A nanobody against a Marispirochaeta WGR domain

The surface we are looking at is a face of β-strands and the loops around it, on a WGR domain-containing protein from Marispirochaeta. Our binder is a nanobody. All the structures and binding effects here are model predictions, and none is an experimental finding.

The target sequence: MIITFFKEDAKGSFWYYSVHDRQGNLFTEYALTVVWGREPNAGREKVYLYESAREMDRALRSILRKKVSQGYKVLYRFARNKRYIALLQEFDFHAV

The starting nanobody: EVQLQASGGGLVQAGGSLRLSCAASGSVIRIGFMAWYRQSPGKERELVAKSLAGRISYADSVKGRFTISNDAAKNTVDLQMNSLKPEDTAVYYCNAFAPVISSGYFYDAFVWGQGTQVTVSS

Co-folded model of the target and the binder:
């Protein structure tokens, strides 16, 4: 799963915030990676680890609610897993 | 991992045209953000054109002369440069933010291409 949010500031600069469950270590099942920054910079990254899918999904929902409430728009989102597809459908995202 | 490759630079006379191309490699789903920058000797890198979520904007100095386009089938973003002036002489850089699929997982990367030299003679 990946979802990337964006905003433009008053100067037209692109600000992004990306959430995905991909990580460099394939041994961890329950992790979210968050990447955020501003063009043209590489940005910052943080990995959150969880003990269960339930805890990870709760954290994911919390992140998504916050970004929607902050007025972020969705640049793109992709999911193959039915659990993620259903989770993302719970939200009324600001589309492009 | 996303890799960018910029091409199409060269030497051209004033009033001429060039087409720059920036190709994204890997399993790119689509380009969400793309920008062309340029840098002249002794100057800071400046934005020339950008495409963000399908919205296109240009620097005032190139409006009406340059056109950005996105080719999703080729995973390229092109910069068509017409009515070139000596002031357009610079190294041109492409920059992209795009989602990819690797080993069954999604991720994105903010990546720069290598520069391509554009020289416009009077």
């Amino acid at each position: 799963m990946i979802i990337t949010f964006f905003k433009e500031d008053a100067k037209g600069s692109f600000w992004y915030y990306s959430v995905h469950d991909r990580q460099g270590n394939l041994f961890t099942e329950y992790a979210l990676t968050v990447v955020w920054g501003r063009e043209p910079n590489a940005g910052r990254e943080k990995v959150y680890l969880y003990e269960s899918a339930r805890e990870m999904d709760r954290a994911l929902r919390s992140i998504l609610r916050k970004k929607v409430s902050q007025g972020y728009k969705v640049l793109y989102r992709f999911a193959r897993n039915k659990r993620y597809i259903a989770l993302l459908q719970e939200f009324d995202f600001h589309a492009v | 991992e996303v890799q960018l490759q910029a091409s199409g630079g060269g030497l051209v006379q004033a009033g001429g045209s060039l087409r720059l191309s920036c190709a994204a490699s890997g399993s790119v789903i689509r380009i969400g953000f793309m920008a062309w920058y340029r840098q002249s000797p002794g100057k800071e890198r400046e934005l020339v054109a950008k495409s963000l979520a399908g919205r296109i904007s240009y620097a005032d100095s190139v409006k009406g002369r340059f056109t950005i386009s996105n080719d999703a089938a080729k995973n390229t973003v092109d910069l068509q440069m017409n009515s070139l002036k000596p002031e357009d002489t610079a190294v041109y850089y492409c920059n992209a933010f795009a989602p990819v699929i690797s080993s069954g997982y999604f991720y994105d990367a903010f990546v720069w291409g290598q520069g391509t030299q554009v020289t416009v003679s009077s």

Numbering runs sequentially along each chain, with no antibody scheme. At the start, the binder's CDR3 lies across the target's I2, T4, Y16, S18, H20 and Y76. CDR2 covers the target's F6 and F14 and meets its acidic E8 and E39, while CDR1 and the framework help at the edges. Each round mutates the working design, our best so far, and is compared with it.

Round 1. With I101→E/D108→N, the predicted interface is more stable. In CDR3, isoleucine only brushes the target's R80, whereas glutamate forms a salt bridge with it. Asparagine keeps the aspartate's hydrogen bonds to the target's T4, S18 and Y76, so these do not seem to need a charge, though the contact with I2 goes. We cannot divide the credit, and both mutations enter the working design.

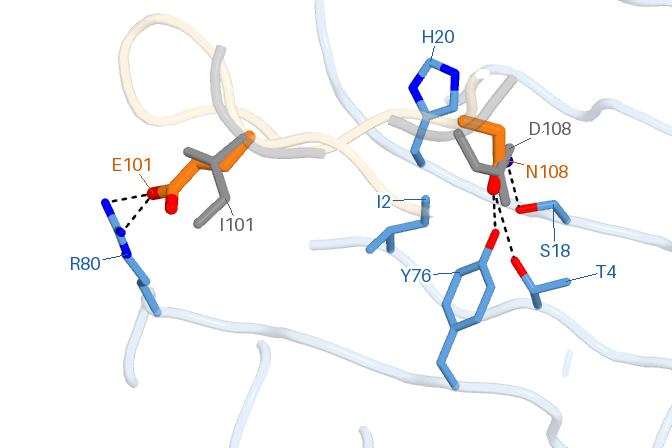
I101→E/D108→N near the target's T4, S18, Y76 and R80, with old side chains gray, new ones orange and target residues blue. These views use one predicted model apiece and draw its polar contacts as dashes; some don't hold up in repeat predictions, and the text doesn't count them.

Round 2. In the G32→L/P99→V variant, the modelled bond with the target is stronger. Glycine in CDR1 hardly reaches the target's L75 and Y76, while leucine settles against them and T4, plausibly burying more nonpolar surface. In CDR3, valine keeps the proline's contact with Y76 and trades F78 for I2. The pair is carried forward, even though the binder's E101 loses its new salt bridge.

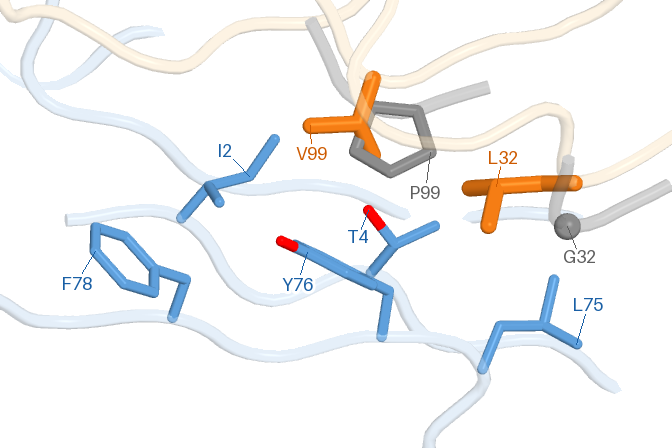
G32→L/P99→V beside the target's I2, T4, L75, Y76 and F78.

Round 3. Next comes L32→Y/Y107→F, and predicted affinity worsens sharply. Tyrosine at 32 keeps the target's L75 but loses T4 and Y76, perhaps because a rigid ring fits less well than leucine. In CDR3, Y107 rests against the target's H20 and R22, whereas phenylalanine leaves them and only grazes I2. We keep neither mutation.

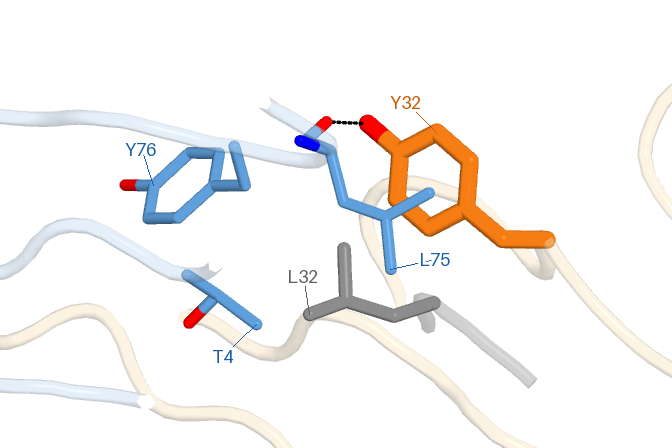
L32→Y with the target's T4, L75 and Y76.

Round 4. If we build in F97→S/Y105→N, the target is expected to find a far looser partner. These CDR3 rings normally lie against the target, F97 on Y16 and Y105 on D21 and R22. Small polar side chains offer much less surface, which may be the trouble, but the variant cannot be placed reliably, so its contacts are unknown. The working design stands.

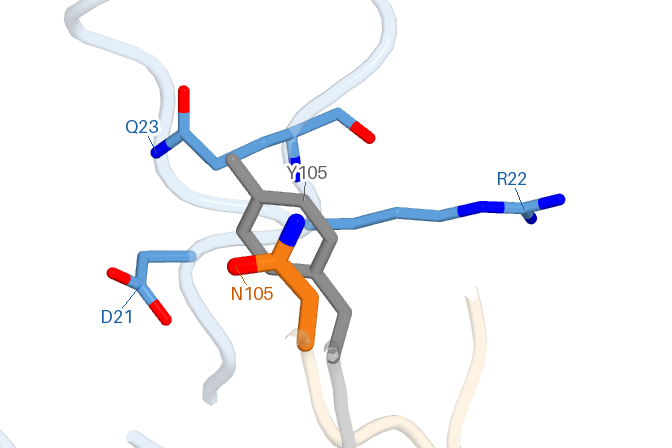
Y105→N and the target's D21, R22 and Q23.

Round 5. For A53→M/Y105→L, computed affinity decreases steeply. Methionine in CDR2 makes fuller contact with the target's L75 than alanine does. Leucine at 105, however, gives up the tyrosine's hold on the target's D21 and R22 and merely skims R22 and Q23. A flat ring may suit this loop better, though the methionine could share the blame. Both are dropped.

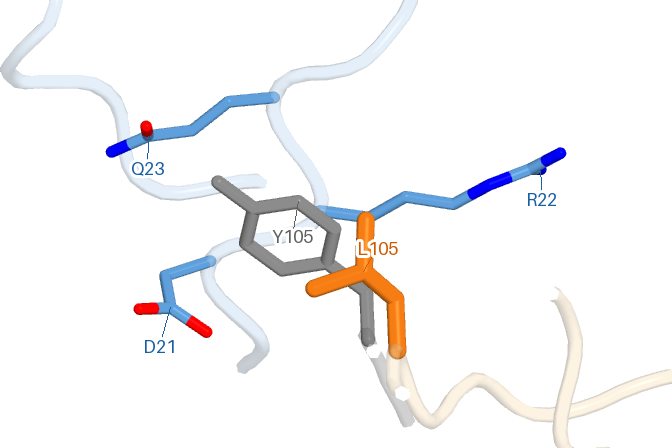
Y105→L beside the target's D21, R22 and Q23.

Round 6. When you put N108→L into the binder, predicted affinity falls a long way. This mutation comes alone, so we can attribute the effect. Leucine is close to asparagine in size and touches the target's I2, but it cannot hydrogen-bond to T4 and S18. The binder's V99, Y105 and Y107 lose contacts too, suggesting that those bonds steady the whole loop. Asparagine stays.

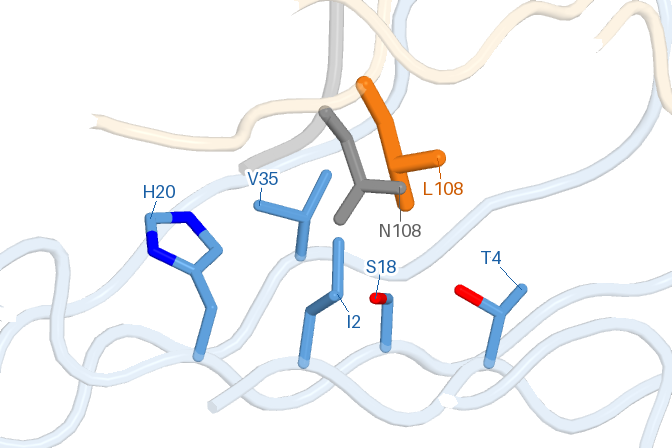
N108→L among the target's I2, T4, S18, H20 and V35.

Round 7. After V99→Y/F110→M, the modelled interface is much less stable. Tyrosine meets the same target residues as valine, I2 and Y76. Methionine, late in CDR3, keeps the target's P40, N41 and A42 and adds F14, Y16 and E39. Yet the binder's F106 comes away from the target's I2 and F78, possibly displaced by the larger residue at 99. We discard the pair despite its added contacts.

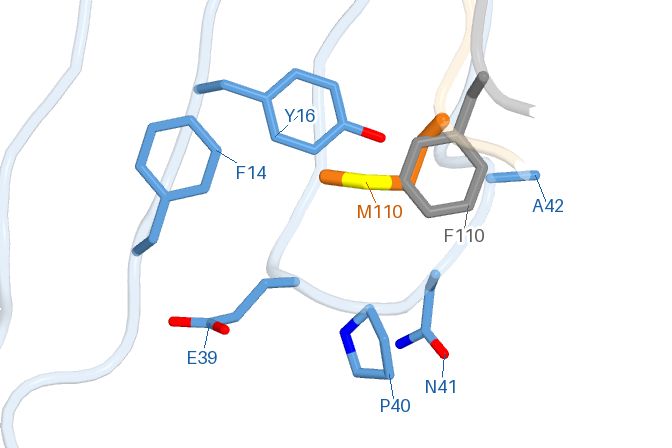
F110→M with the target's F14, Y16 and E39 through A42.

Round 8. In the Y107→L/N108→Y variant, the predicted bond is far weaker. Leucine at 107 touches the target's V35 in place of H20 and R22. Tyrosine at 108 loses the hydrogen bonds to the target's T4 and S18 and finds no lasting contact. It has a hydroxyl, but is probably too long to present it where asparagine presents its amide. Neither is kept.

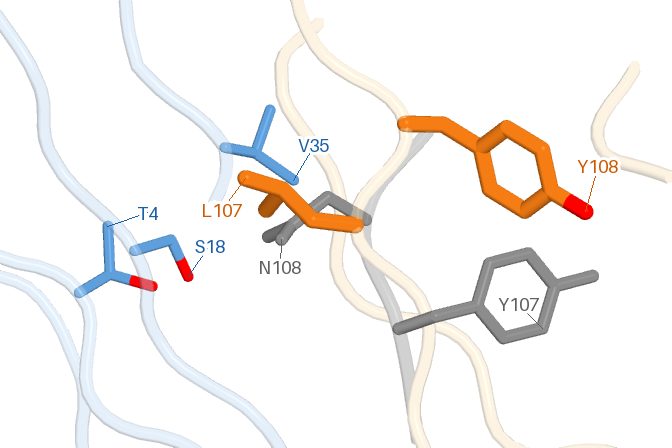
Y107→L/N108→Y near the target's T4, S18 and V35, with the old binder laid onto the new pose.

Round 9. Now I29→K/L52→N, and computed affinity is roughly maintained. Position 29 in CDR1 only brushes the target's Y76 with either side chain. In CDR2, asparagine keeps the leucine's contact with the target's F14, loses F6 and L75, and hydrogen-bonds to E39. The polar gain may offset the nonpolar loss. The working design is unchanged.

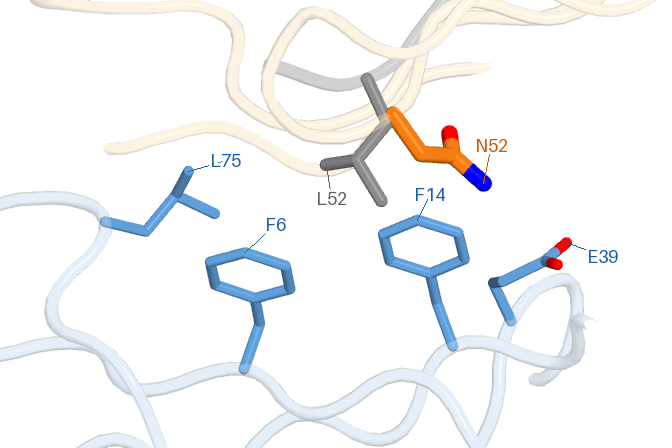
L52→N with the target's F6, F14, E39 and L75.

Round 10. Give the binder R30→K/Y105→F, and the target is predicted to find much the same partner. Lysine in CDR1 leans on the target's Y76 just as arginine does. Phenylalanine retains the target's D21 and R22 and adds Q23, which suggests that the ring at 105 matters more than its hydroxyl. With no clear gain, we keep R30 and Y105.

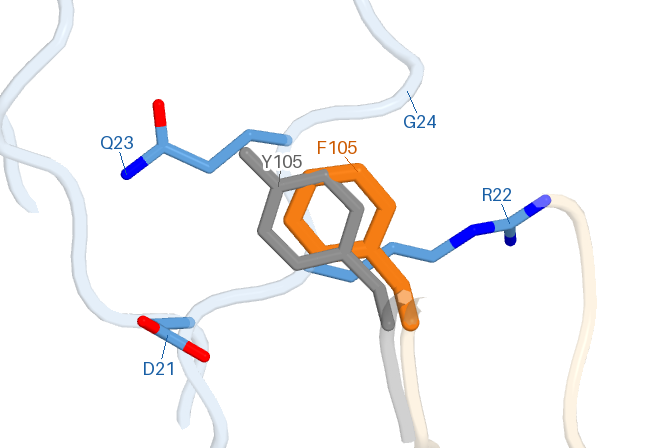
Y105→F along the target's D21, R22, Q23 and G24.

Round 11. For K50→P/V99→F, expected affinity decreases heavily. Proline cannot make the salt bridge from K50 in CDR2 to the target's E39, and it may distort the backbone. Phenylalanine brings a large ring to where valine meets the target's I2 and Y76. These remain guesses, because no trustworthy bound structure emerges. We set both aside.

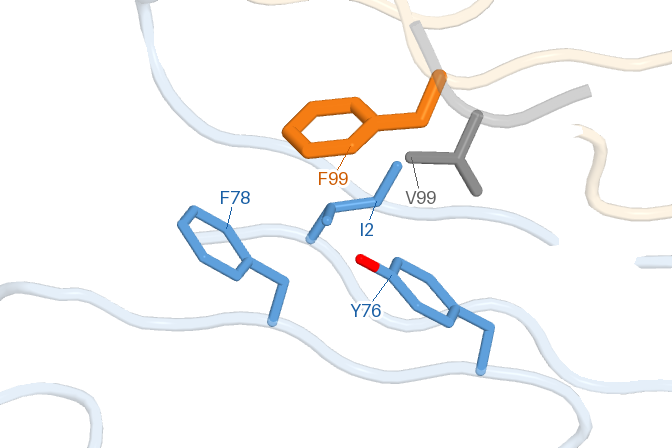
V99→F and the target's I2, Y76 and F78.

Round 12. When you introduce I29→V/N108→G, modelled affinity falls. Valine, like isoleucine, just grazes the target's Y76. Glycine has no side chain to hydrogen-bond with the target's T4 and S18, and the binder's Y105 and Y107 lose contacts as well. That echoes round 6 and makes position 108 the likelier cause. The pair is not carried forward.

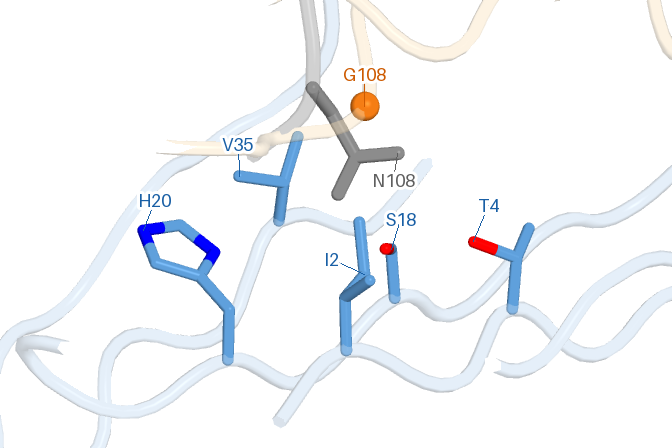
N108→G near the target's I2, T4, S18, H20 and V35.

Round 13. With F33→Y/Y107→F, the predicted interface is less stable. In CDR1, tyrosine adds a hydrogen bond to the target's E39, which phenylalanine only touches, and also reaches F14. At 107, phenylalanine keeps the target's H20 but loses R22, as it also does in round 3. Perhaps the hydroxyl helps seat this ring, though the two effects cannot be separated. We keep neither.

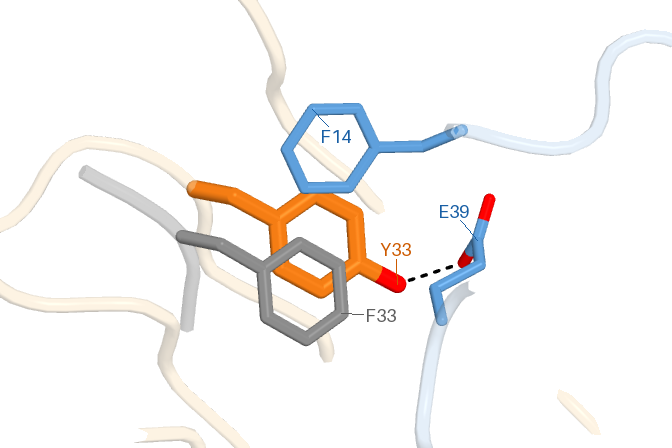
F33→Y beside the target's F14 and E39.

Round 14. In the R55→H/Y107→G variant, the computed bond is weaker. Histidine in CDR2, shorter and mostly uncharged, loses the arginine's salt bridge to the target's E8. Glycine leaves only faint contact with the target's H20 and R22, and the neighbouring binder residue N108 loses its hydrogen bond to T4. Either mutation could be responsible, and both are dropped.

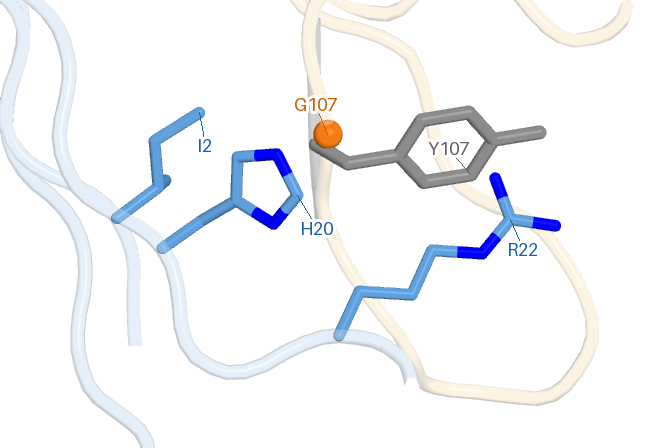
Y107→G with the target's I2, H20 and R22.

Round 15. Here we have I56→T, and predicted affinity improves. Neither side chain at this CDR2 position makes a sustained contact with the target. Elsewhere, the binder's F110 gains the target's F14 and loses A42. A polar residue may suit a position off the interface, but the contacts do not explain the gain. Threonine joins the working design.

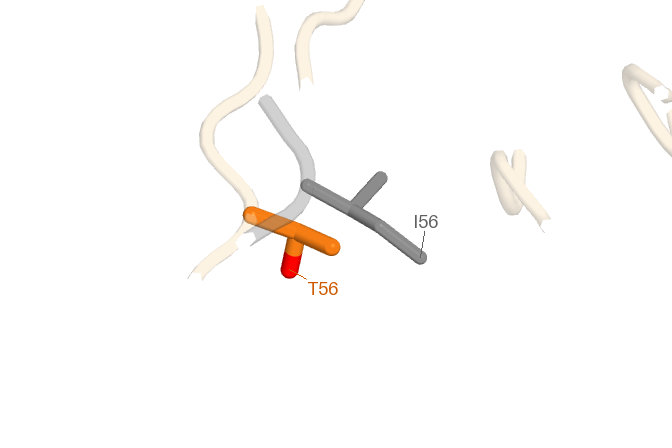
I56→T, with no target residue close enough to draw.

Round 16. If we make N95→M/F110→T, the target is expected to find a tighter partner. At the base of CDR3, methionine keeps the asparagine's contact with the target's P40, now with a nonpolar side chain. Threonine gives up the phenylalanine's broad coverage, from the target's F14 and Y16 to P40 and N41, and touches A42. Meanwhile the binder's F33 gains Y16 and P40, and its framework L47 reaches P40, so the smaller residue may let others close in. Both mutations are carried forward.

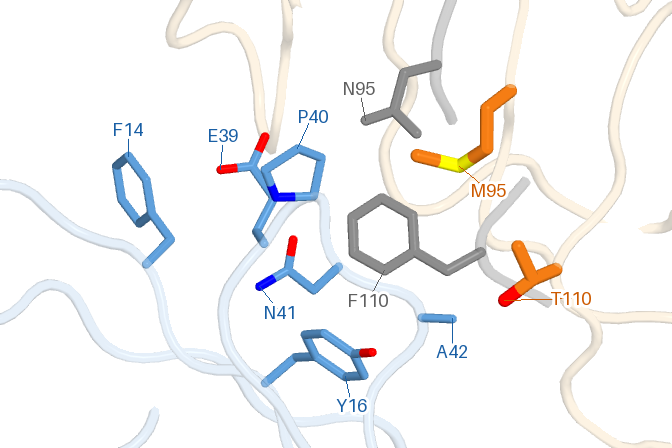
N95→M/F110→T around the target's F14, Y16 and E39 through A42.

Round 17. For V99→I/Y107→R, modelled affinity decreases. Isoleucine keeps the target's Y76 but loses I2. Arginine loses the tyrosine's close fit against the target's H20 and R22, perhaps repelled by the latter's positive charge. The whole binder shifts, and its F33 and L47 leave the target's P40. We keep V99 and Y107.

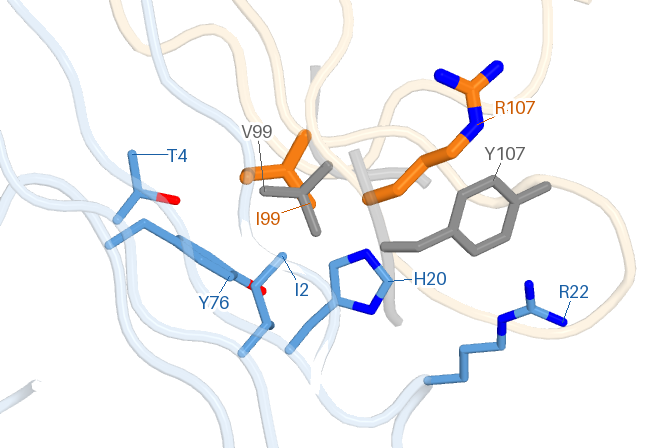
V99→I/Y107→R near the target's I2, T4, H20, R22 and Y76.

The best design overall is the one from round 16, carrying G32→L/I56→T/N95→M/P99→V/I101→E/D108→N/F110→T. It is predicted to bind far better than the start, with a confidently modelled interface.

Its sequence: EVQLQASGGGLVQAGGSLRLSCAASGSVIRILFMAWYRQSPGKERELVAKSLAGRTSYADSVKGRFTISNDAAKNTVDLQMNSLKPEDTAVYYCMAFAVVESSGYFYNATVWGQGTQVTVSS

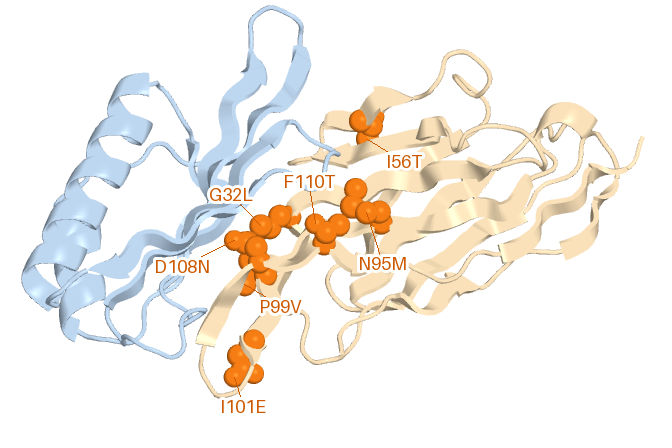
The whole final complex, with the target pale blue, the binder pale orange and side chains that differ from the start as orange spheres.

So what does this target want? The clearest preference in the predictions is a small hydrogen-bonding side chain at binder position 108, facing the target's S18 and T4. Asparagine serves, although only its bond to S18 persists in the final model. Other evidence comes mostly from paired mutations and is less certain. It favors leucine at 32 and valine at 99, against the target's nonpolar patch of I2, L75 and Y76. It also favors an aromatic ring at 105 and tyrosine at 107, along the target's H20 and R22.

The favored design also holds binder F97 against the target's Y16, F106 against I2 and F78, and K50 in a salt bridge with E39. Around the target's P40 it gathers the nonpolar F33, L47 and M95, with a small threonine at 110. Threonine at 56 is favored for reasons we cannot see.

The predictions argue against leucine, tyrosine or glycine at 108 and, more tentatively, against enlarging 32 or 99, removing the ring at 105, or replacing Y107. They also caution against judging a side chain by how much it touches, since what happens to its neighbours may matter just as much.